# Minibinder design against an HTH deoR-type domain-containing protein

The target was an HTH deoR-type domain-containing protein from unclassified Lachnospiraceae.

Target sequence: MDTAHRRMEIISILSAKGHVTMAELAWELEVSRRTIMNDIISLSYDYPVYTKPGGGGGVFITENYKPYCNTLTQTELETLCRLYGKSGGKEKEILSRIIHKYGADKLEI

Starting binder sequence: SAAAEFVRLLQQGKENGSLEDSIMRAGKRNEGNAAIRRFVQQVFRAEDRIYARGETEETNAEAEAEILRLFLSFEARVNQ

Predicted structure:
């Protein structure tokens, strides 16, 4: 697992669990505790992750953080809408469902 | 034996400066082995004790030394 993939996996684990210990991350990702700490430092520049020492400590992510969204980016939505306009039949129906399911938050702009 | 193969993998990690990485990787693949599990638990307990003072160059060096000591003790028992 390369460094970029490992770091995204750390975010995924934290998003699912809210917090984990350094030992748990080291064990799960099969790397040293020092490697995990370097990853957390690097991630902290772009993500709201932090560490606490002592009992009940470990690696945390801000409780309201949602690291990925089940929604389309603006560019993805614009692209799908263009394809929808040129499509017909079953393809148009499927595109409509995708746009409404994953683009709903941006349709009200 | 599983323990002997585990020791051989860790010897490579020691020589390459990746002992703890090798412990985590090989330990997870051998988590069913009680002796290996106990060794990995010793490593975790040592890290918890040492890093209670924070993660600094000093505590990193202490942890590396203690992990090496724990590995050499385990290696000696396996080779008896």
């Amino acid at each position: 697992m390369d460094t970029a993939h490992r770091r995204m996996e750390i975010i995924s684990i934290l998003s699912a669990k809210g917090h984990v210990t350094m030992a748990e991350l080291a064990w799960e990702l099969e790397v040293s505790r020092r490697t995990i700490m370097n990853d957390i430092i690097s991630l902290s520049y772009d993500y709201p992750v932090y560490t606490k020492p002592g009992g009940g400590g470990g690696v945390f992510i801000t409780e309201n953080y949602k690291p990925y969204c089940n929604t389309l980016t603006q560019t993805e939505l614009e692209t799908l809408c263009r394809l929808y306009g040129k499509s017909g039949g079953k393809e148009k129906e499927i595109l409509s469902r995708i746009i409404h399911k994953y683009g709903a938050d941006k349709l009200e702009i | 034996s599983a323990a002997a193969e585990f020791v051989r993998l860790l010897q490579q990690g020691k020589e390459n400066g990746s002992l703890e990485d090798s412990i985590m990787r090989a330990g997870k693949r051998n988590e069913g082995n009680a002796a290996i599990r106990r060794f990995v638990q010793q490593v975790f307990r040592a890290e918890d004790r040492i890093y209670a003072r924070g993660e600094t160059e000093e505590t990193n060096a202490e942890a590396e030394a203690e992990i090496l000591r724990l590995f050499l003790s385990f290696e000696a028992r396996v080779n008896q």

All structures and binding effects described here are model predictions, and experiments might show something different.

## Step 1: Glu55Tyr

The predicted effect of Glu55Tyr, in a binder loop, was strongly positive. The starting design had no reliable placement on the target, whereas the variant docked with Tyr55 against target Met22, Arg33 and Met37. An aromatic ring probably suits these methionines and the arginine's hydrocarbon stem better than a carboxylate does. The variant became the current lead.

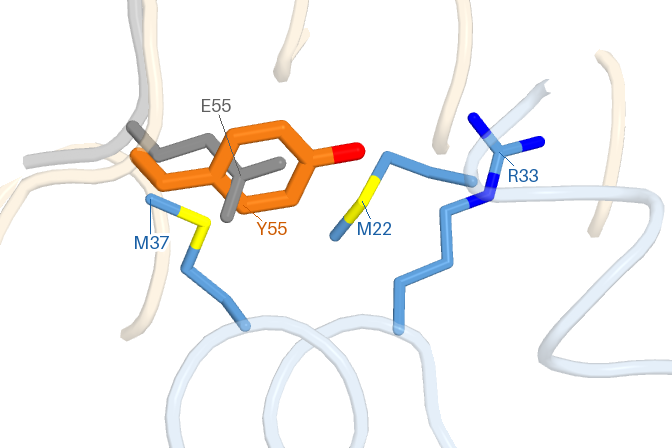
Glu55Tyr beside target Met22, Arg33 and Met37, with the old side chain gray, the new one orange and target residues blue. Only one of the repeated predictions is pictured each time, with dashes for its possible hydrogen bonds; the description keeps to bonds found in a majority of the models.

## Step 2: Met24Val, Arg25Lys, Phe44Asn

The calculation favored Met24Val and Arg25Lys in helix 2, combined with Phe44Asn in helix 3. Val24 kept methionine's packing against target Trp27 and Glu30 and added Val31, while Lys25 drew back from Glu30. Asn44 gave up the ring's contact with Trp27 but retained a backbone hydrogen bond to target Arg33.

Binder Asp21 gained a hydrogen bond to target Thr35, and binder Lys28 traded a salt bridge with target Glu28 for a hydrogen bond to the Trp27 backbone. Helix 2 may have seated better, though no single substitution could be credited. All three were carried forward.

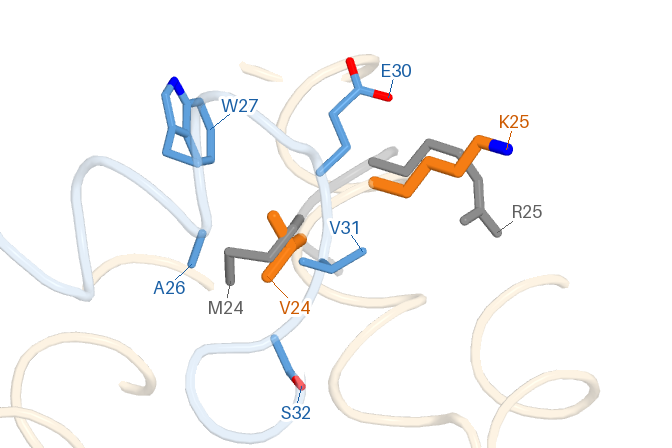
Met24Val and Arg25Lys with target Ala26, Trp27, Glu30, Val31 and Ser32.

## Step 3: Lys25Asp, Lys28Glu, Glu31Lys

Together, Lys25Asp, Lys28Glu and Glu31Lys gave a large predicted loss and were discarded. In the current lead, Lys28 lay against target Trp27 and formed a salt bridge with Glu30, Lys25 grazed Glu30, and binder Glu31 rested on Trp27. The variant could not be placed with confidence, plausibly because two acids now faced an acidic part of the target.

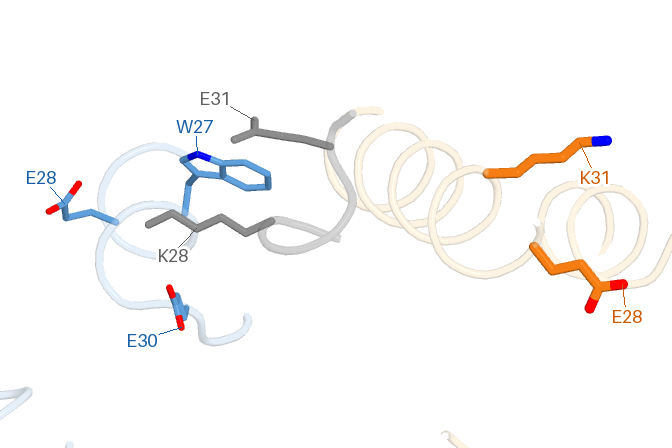
Lys28Glu and Glu31Lys, overlaid on the earlier pose, with target Trp27, Glu28 and Glu30.

## Step 4: Ala26His, Asn60Leu, Glu64Arg

Ala26His, Asn60Leu and Glu64Arg were strongly disfavored by the calculation, leaving the current lead unchanged. Binder Ala26 had made no stable contact, but in helix 4 Asn60 had packed against target Arg34 and Glu64 had paired with its charge. No dependable pose remained. Replacing that salt bridge with two facing arginines was a likely cause, although it was not tested alone.

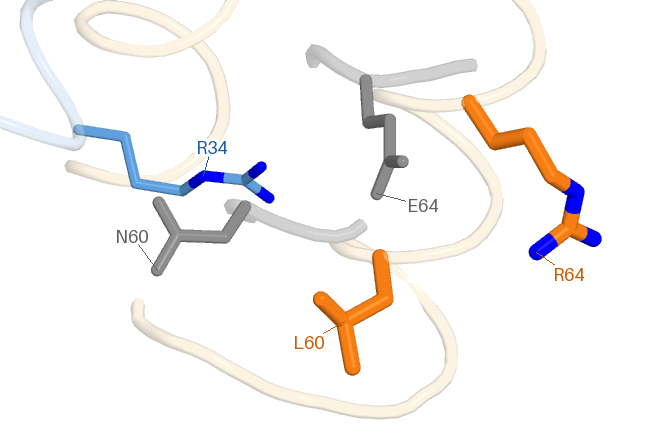
Glu64Arg and Asn60Leu, superimposed on the earlier pose, beside target Arg34.

## Step 5: Ser22Ala, Asn60Leu, Ala61Lys

Ser22Ala, Asn60Leu and Ala61Lys were expected to enhance affinity, and this variant became the current lead. Leu60 packed against target Arg34, as asparagine had, and added a hydrogen bond from its own backbone. Lys61 just reached Arg34, binder position 22 stayed off the interface, and binder Tyr55 gained a hydrogen bond to target Arg33.

Leucine may fit the arginine's stem well, but the credit belonged to the set. Its acceptance here suggested that the loss in step 4 arose from the accompanying substitutions.

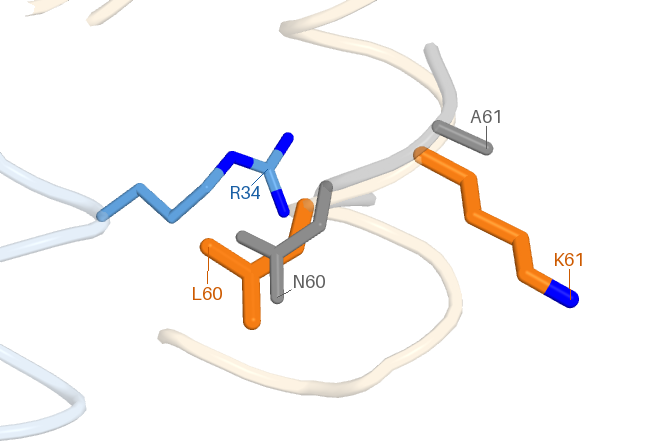
Asn60Leu and Ala61Lys next to target Arg34.

## Step 6: Asp21Phe, Val40Tyr, Asp48Glu

For Asp21Phe, Val40Tyr and Asp48Glu, the predicted effect was strongly negative, and none was kept. Asp21 had hydrogen-bonded to the backbone and side chain of target Ser32 and to Thr35, which phenylalanine's side chain cannot do. Val40 had only brushed target Trp27, and Asp48 had formed a salt bridge with Arg33. The binder lost its defined pose, most plausibly through the change at position 21, since Glu48 preserved the charge.

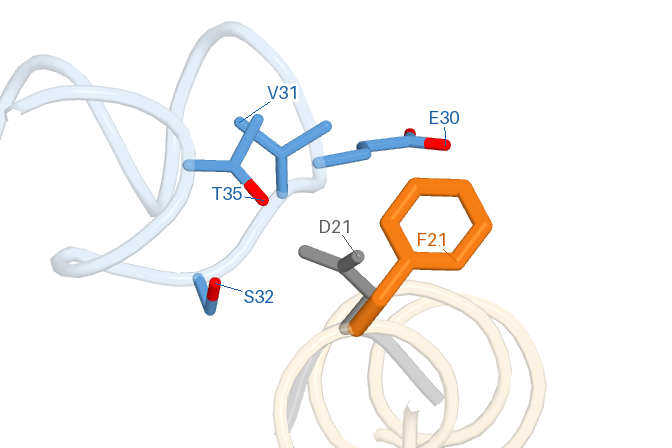
Asp21Phe, laid onto the earlier pose, with target Glu30, Val31, Ser32 and Thr35.

## Step 7: Glu31Gln

Glu31Gln was essentially neutral in the calculation, so the current lead kept its glutamate. Both side chains packed against target Trp27 from a binder loop. The contact therefore seemed to need little from the negative charge.

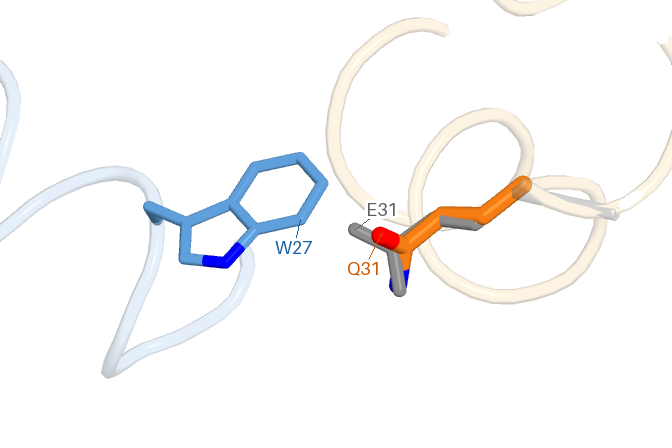
Glu31Gln against target Trp27.

## Step 8: Glu20Tyr, Asp21Gln, Arg53Ile

A large predicted loss followed Glu20Tyr, Asp21Gln and Arg53Ile, and the set was dropped. Tyr20 lay against target Val31 and Ser32 in place of glutamate's salt bridge to Arg34. Gln21 lost the hydrogen bonds to target Ser32 and Thr35 and only skimmed Glu30, while binder position 53 made no lasting contact in either form. Binder Glu57 picked up a salt bridge with Arg34, but this apparently could not replace the polar anchoring of helix 2.

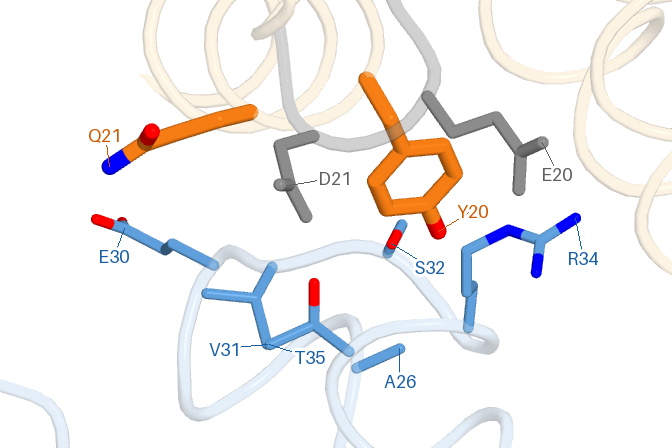
Asp21Gln and Glu20Tyr with target Ala26, Glu30, Val31, Ser32, Arg34 and Thr35.

## Step 9: Asp21His, Glu47Gln, Leu60Val

The calculation heavily disfavored Asp21His, Glu47Gln and Leu60Val, so the current lead stood. His21 bonded to the backbone of target Glu30 instead of to Ser32 and Thr35. Gln47 still packed against target Arg33 but could not form a salt bridge, and Val60 still touched Arg34 but lost the backbone hydrogen bond. Binder Glu20 and Tyr55 also lost their polar links to Arg34 and Arg33, respectively, suggesting a loosening across the interface.

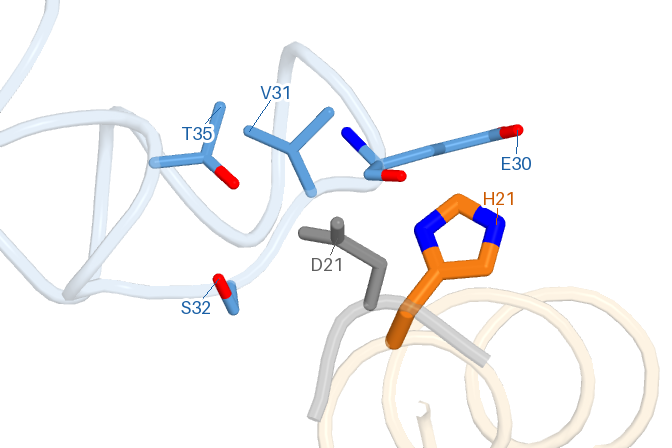
Asp21His with target Glu30, Val31, Ser32 and Thr35.

## Step 10: Tyr51Arg, Gly54Pro, Glu64Leu

Tyr51Arg, Gly54Pro and Glu64Leu were expected to reduce affinity sharply and were not retained. The model found no convincing pose, and each substitution offered a possible reason. Arg51 put a positive charge where tyrosine had packed on target Arg33. Proline constrained the loop beside binder Tyr55, where glycine had lightly touched target Pro53. Leu64 removed a salt bridge to target Arg34.

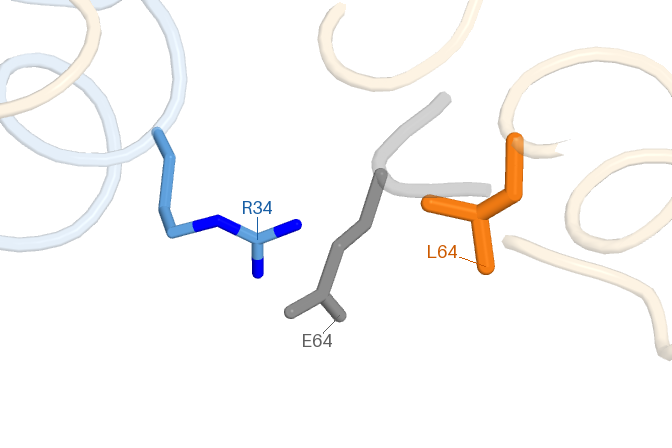
Glu64Leu, overlaid on the earlier pose, near target Arg34.

## Step 11: Asp21Asn, Val24Ile, Lys28Ile

The predicted effect of Asp21Asn, Val24Ile and Lys28Ile was markedly negative; the variant had no reliable pose and was set aside. Asparagine resembles aspartate in size but lacks its charge, which may matter at target Ser32 and Thr35. Ile24 added bulk against target Trp27, Glu30 and Val31, and Ile28 could not reproduce lysine's bonds to Glu30 and the Trp27 backbone. These effects could not be separated.

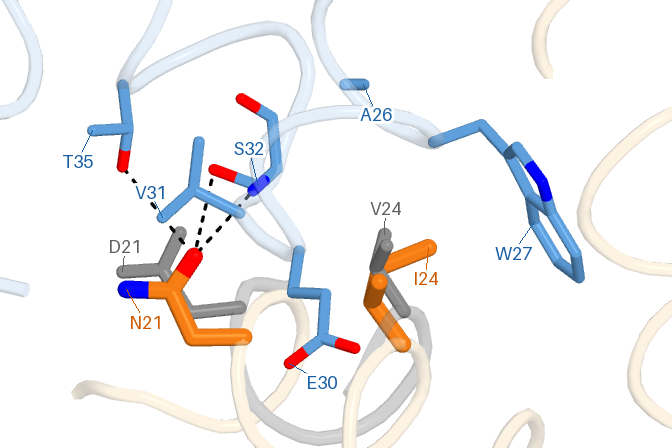
Val24Ile and Asp21Asn with target Ala26, Trp27, Glu30, Val31, Ser32 and Thr35.

## Step 12: Asp21Tyr, Val24Met, Lys28Tyr

Combining Asp21Tyr, Val24Met and Lys28Tyr produced a large predicted loss, and the current lead was retained. Rings replaced the charged groups that had engaged target Ser32, Thr35 and Glu30, and the binder's placement became uncertain. Methionine at binder position 24 had allowed docking in step 1, so the tyrosines were the likelier cause.

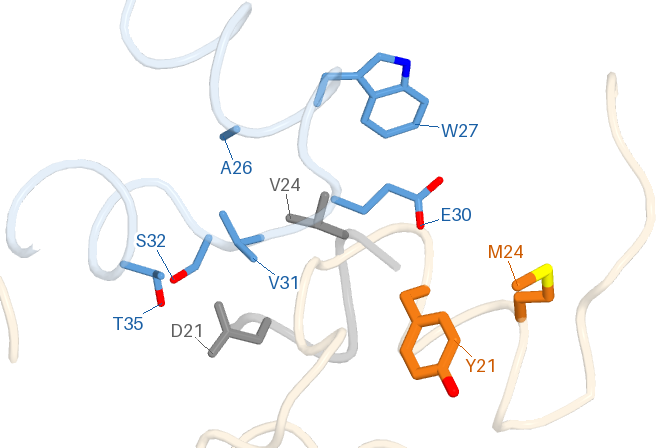
Asp21Tyr and Val24Met, placed on the earlier pose, with target Ala26, Trp27, Glu30, Val31, Ser32 and Thr35.

## Step 13: Glu20Met

On its own, Glu20Met was disfavored by the calculation and was rejected. The salt bridge to target Arg34 gave way to a glancing contact with Ser32, and binder Leu60 lost its backbone hydrogen bond to Arg34. Binder Glu57 formed a salt bridge with that arginine, yet the predicted loss stood, suggesting that the location of the acid mattered as well as its charge.

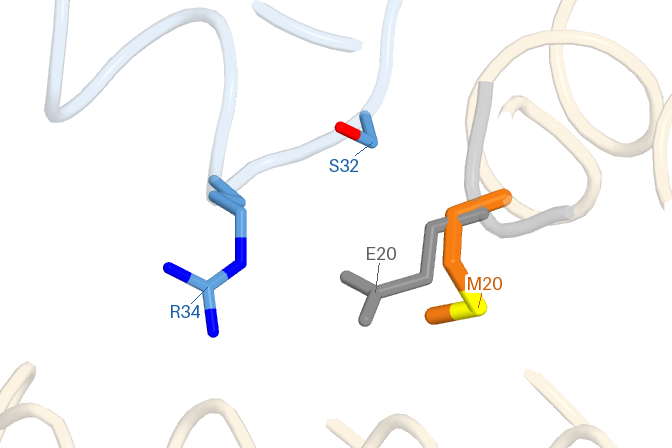
Glu20Met with target Ser32 and Arg34.

## Step 14: Asp21Arg, Val24Ala, Glu64Lys

Asp21Arg, Val24Ala and Glu64Lys were expected to reduce affinity greatly and were not carried forward. Arg21 replaced the compact acceptor at target Ser32 and Thr35 with a long donor, Ala24 offered less surface to Trp27 and Val31, and Lys64 brought a like charge toward Arg34. Any of these could have contributed to the absence of a trustworthy pose.

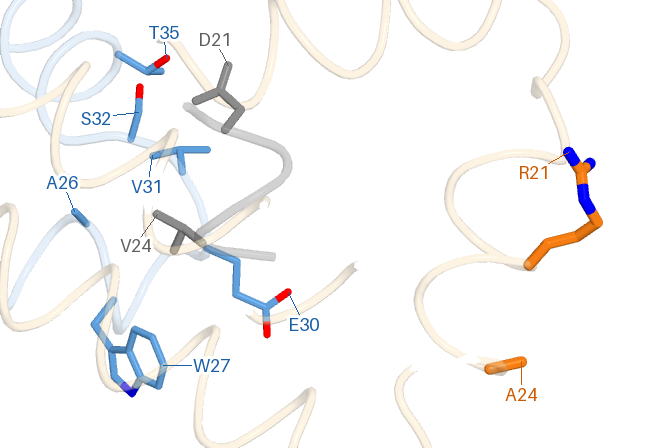
Val24Ala and Asp21Arg, superimposed on the earlier pose, with target Ala26, Trp27, Glu30, Val31, Ser32 and Thr35.

## Step 15: Lys28Asn, Asn44Gln, Ala52Leu

With Lys28Asn, Asn44Gln and Ala52Leu, the predicted effect was negative, and the current lead remained. Asn28 preserved lysine's packing and its hydrogen bond to the target Trp27 backbone, but lost the salt bridge to Glu30, which binder Arg29 took up. Position 44 stayed marginal, while Leu52 went from alanine's faint contact to packing and a backbone hydrogen bond with target Gly54. Losing the lysine's charge may have mattered, but the contacts did not clearly explain the result.

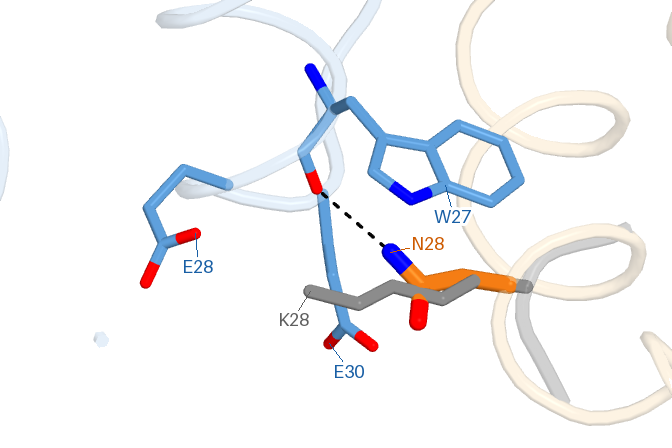
Lys28Asn with target Trp27, Glu28 and Glu30.

## Step 16: Tyr51Asn, Arg53Met, Glu64Arg

Tyr51Asn, Arg53Met and Glu64Arg brought a large predicted loss and were discarded. Asn51 scarcely reached target Arg33, on which the tyrosine had packed, and Met53 only grazed target Pro53. Arg64 put a positive charge close to target Arg34, which also lost its salt bridge with binder Glu20 and its hydrogen bond with Leu60. Poorer partners for both target arginines probably accounted for the outcome.

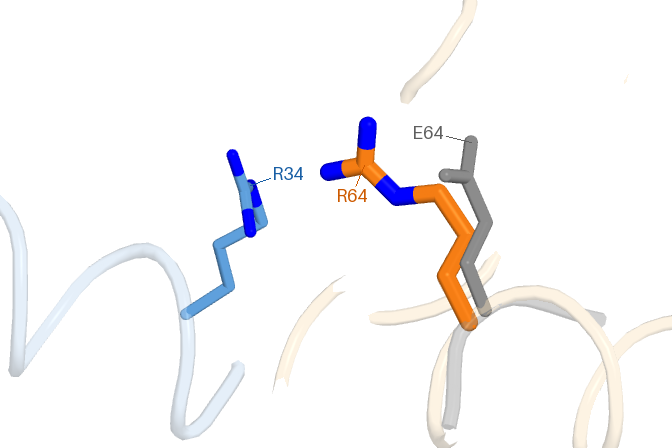
Glu64Arg beside target Arg34.

## Final design

The best design was that of step 5, carrying Ser22Ala, Met24Val, Arg25Lys, Phe44Asn, Glu55Tyr, Asn60Leu and Ala61Lys. It had a confidently modelled interface and was strongly favored over the start.

Final binder sequence: SAAAEFVRLLQQGKENGSLEDAIVKAGKRNEGNAAIRRFVQQVNRAEDRIYARGYTEETLKEAEAEILRLFLSFEARVNQ

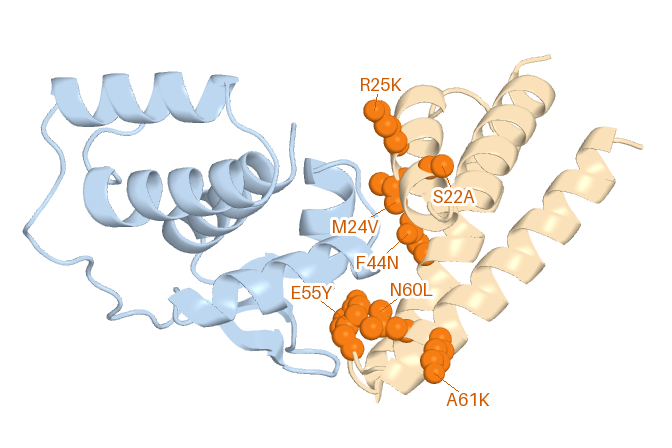
The final complex, with the target pale blue, the binder pale orange and side chains that differ from the start as orange spheres.

## What the predictions favored

The predictions favored surrounding target Arg33 and Arg34 with acids and packing surfaces. Binder Glu47, Asp48 and Tyr51 served Arg33, while Glu20, Leu60 and Glu64 served Arg34. Tyr55 supplied an aromatic ring against target Met22, Arg33 and Met37. Single substitutions supported tyrosine at 55 and the acid at 20, and showed that position 31 accepted either glutamate or glutamine.

Along helix 2, the preferred pattern was a short acid at 21 for target Ser32 and Thr35, a compact hydrophobic residue at 24 for Trp27 and Val31, and lysine at 28 for Trp27 and Glu30. Every variant that replaced Asp21, Tyr51 or Glu64 was strongly disfavored, although each also carried other substitutions. The predictions argued against positive charges facing the target's arginines, acids facing its Glu30, and trading the hydrogen bonds at Ser32 and Thr35 for bulk.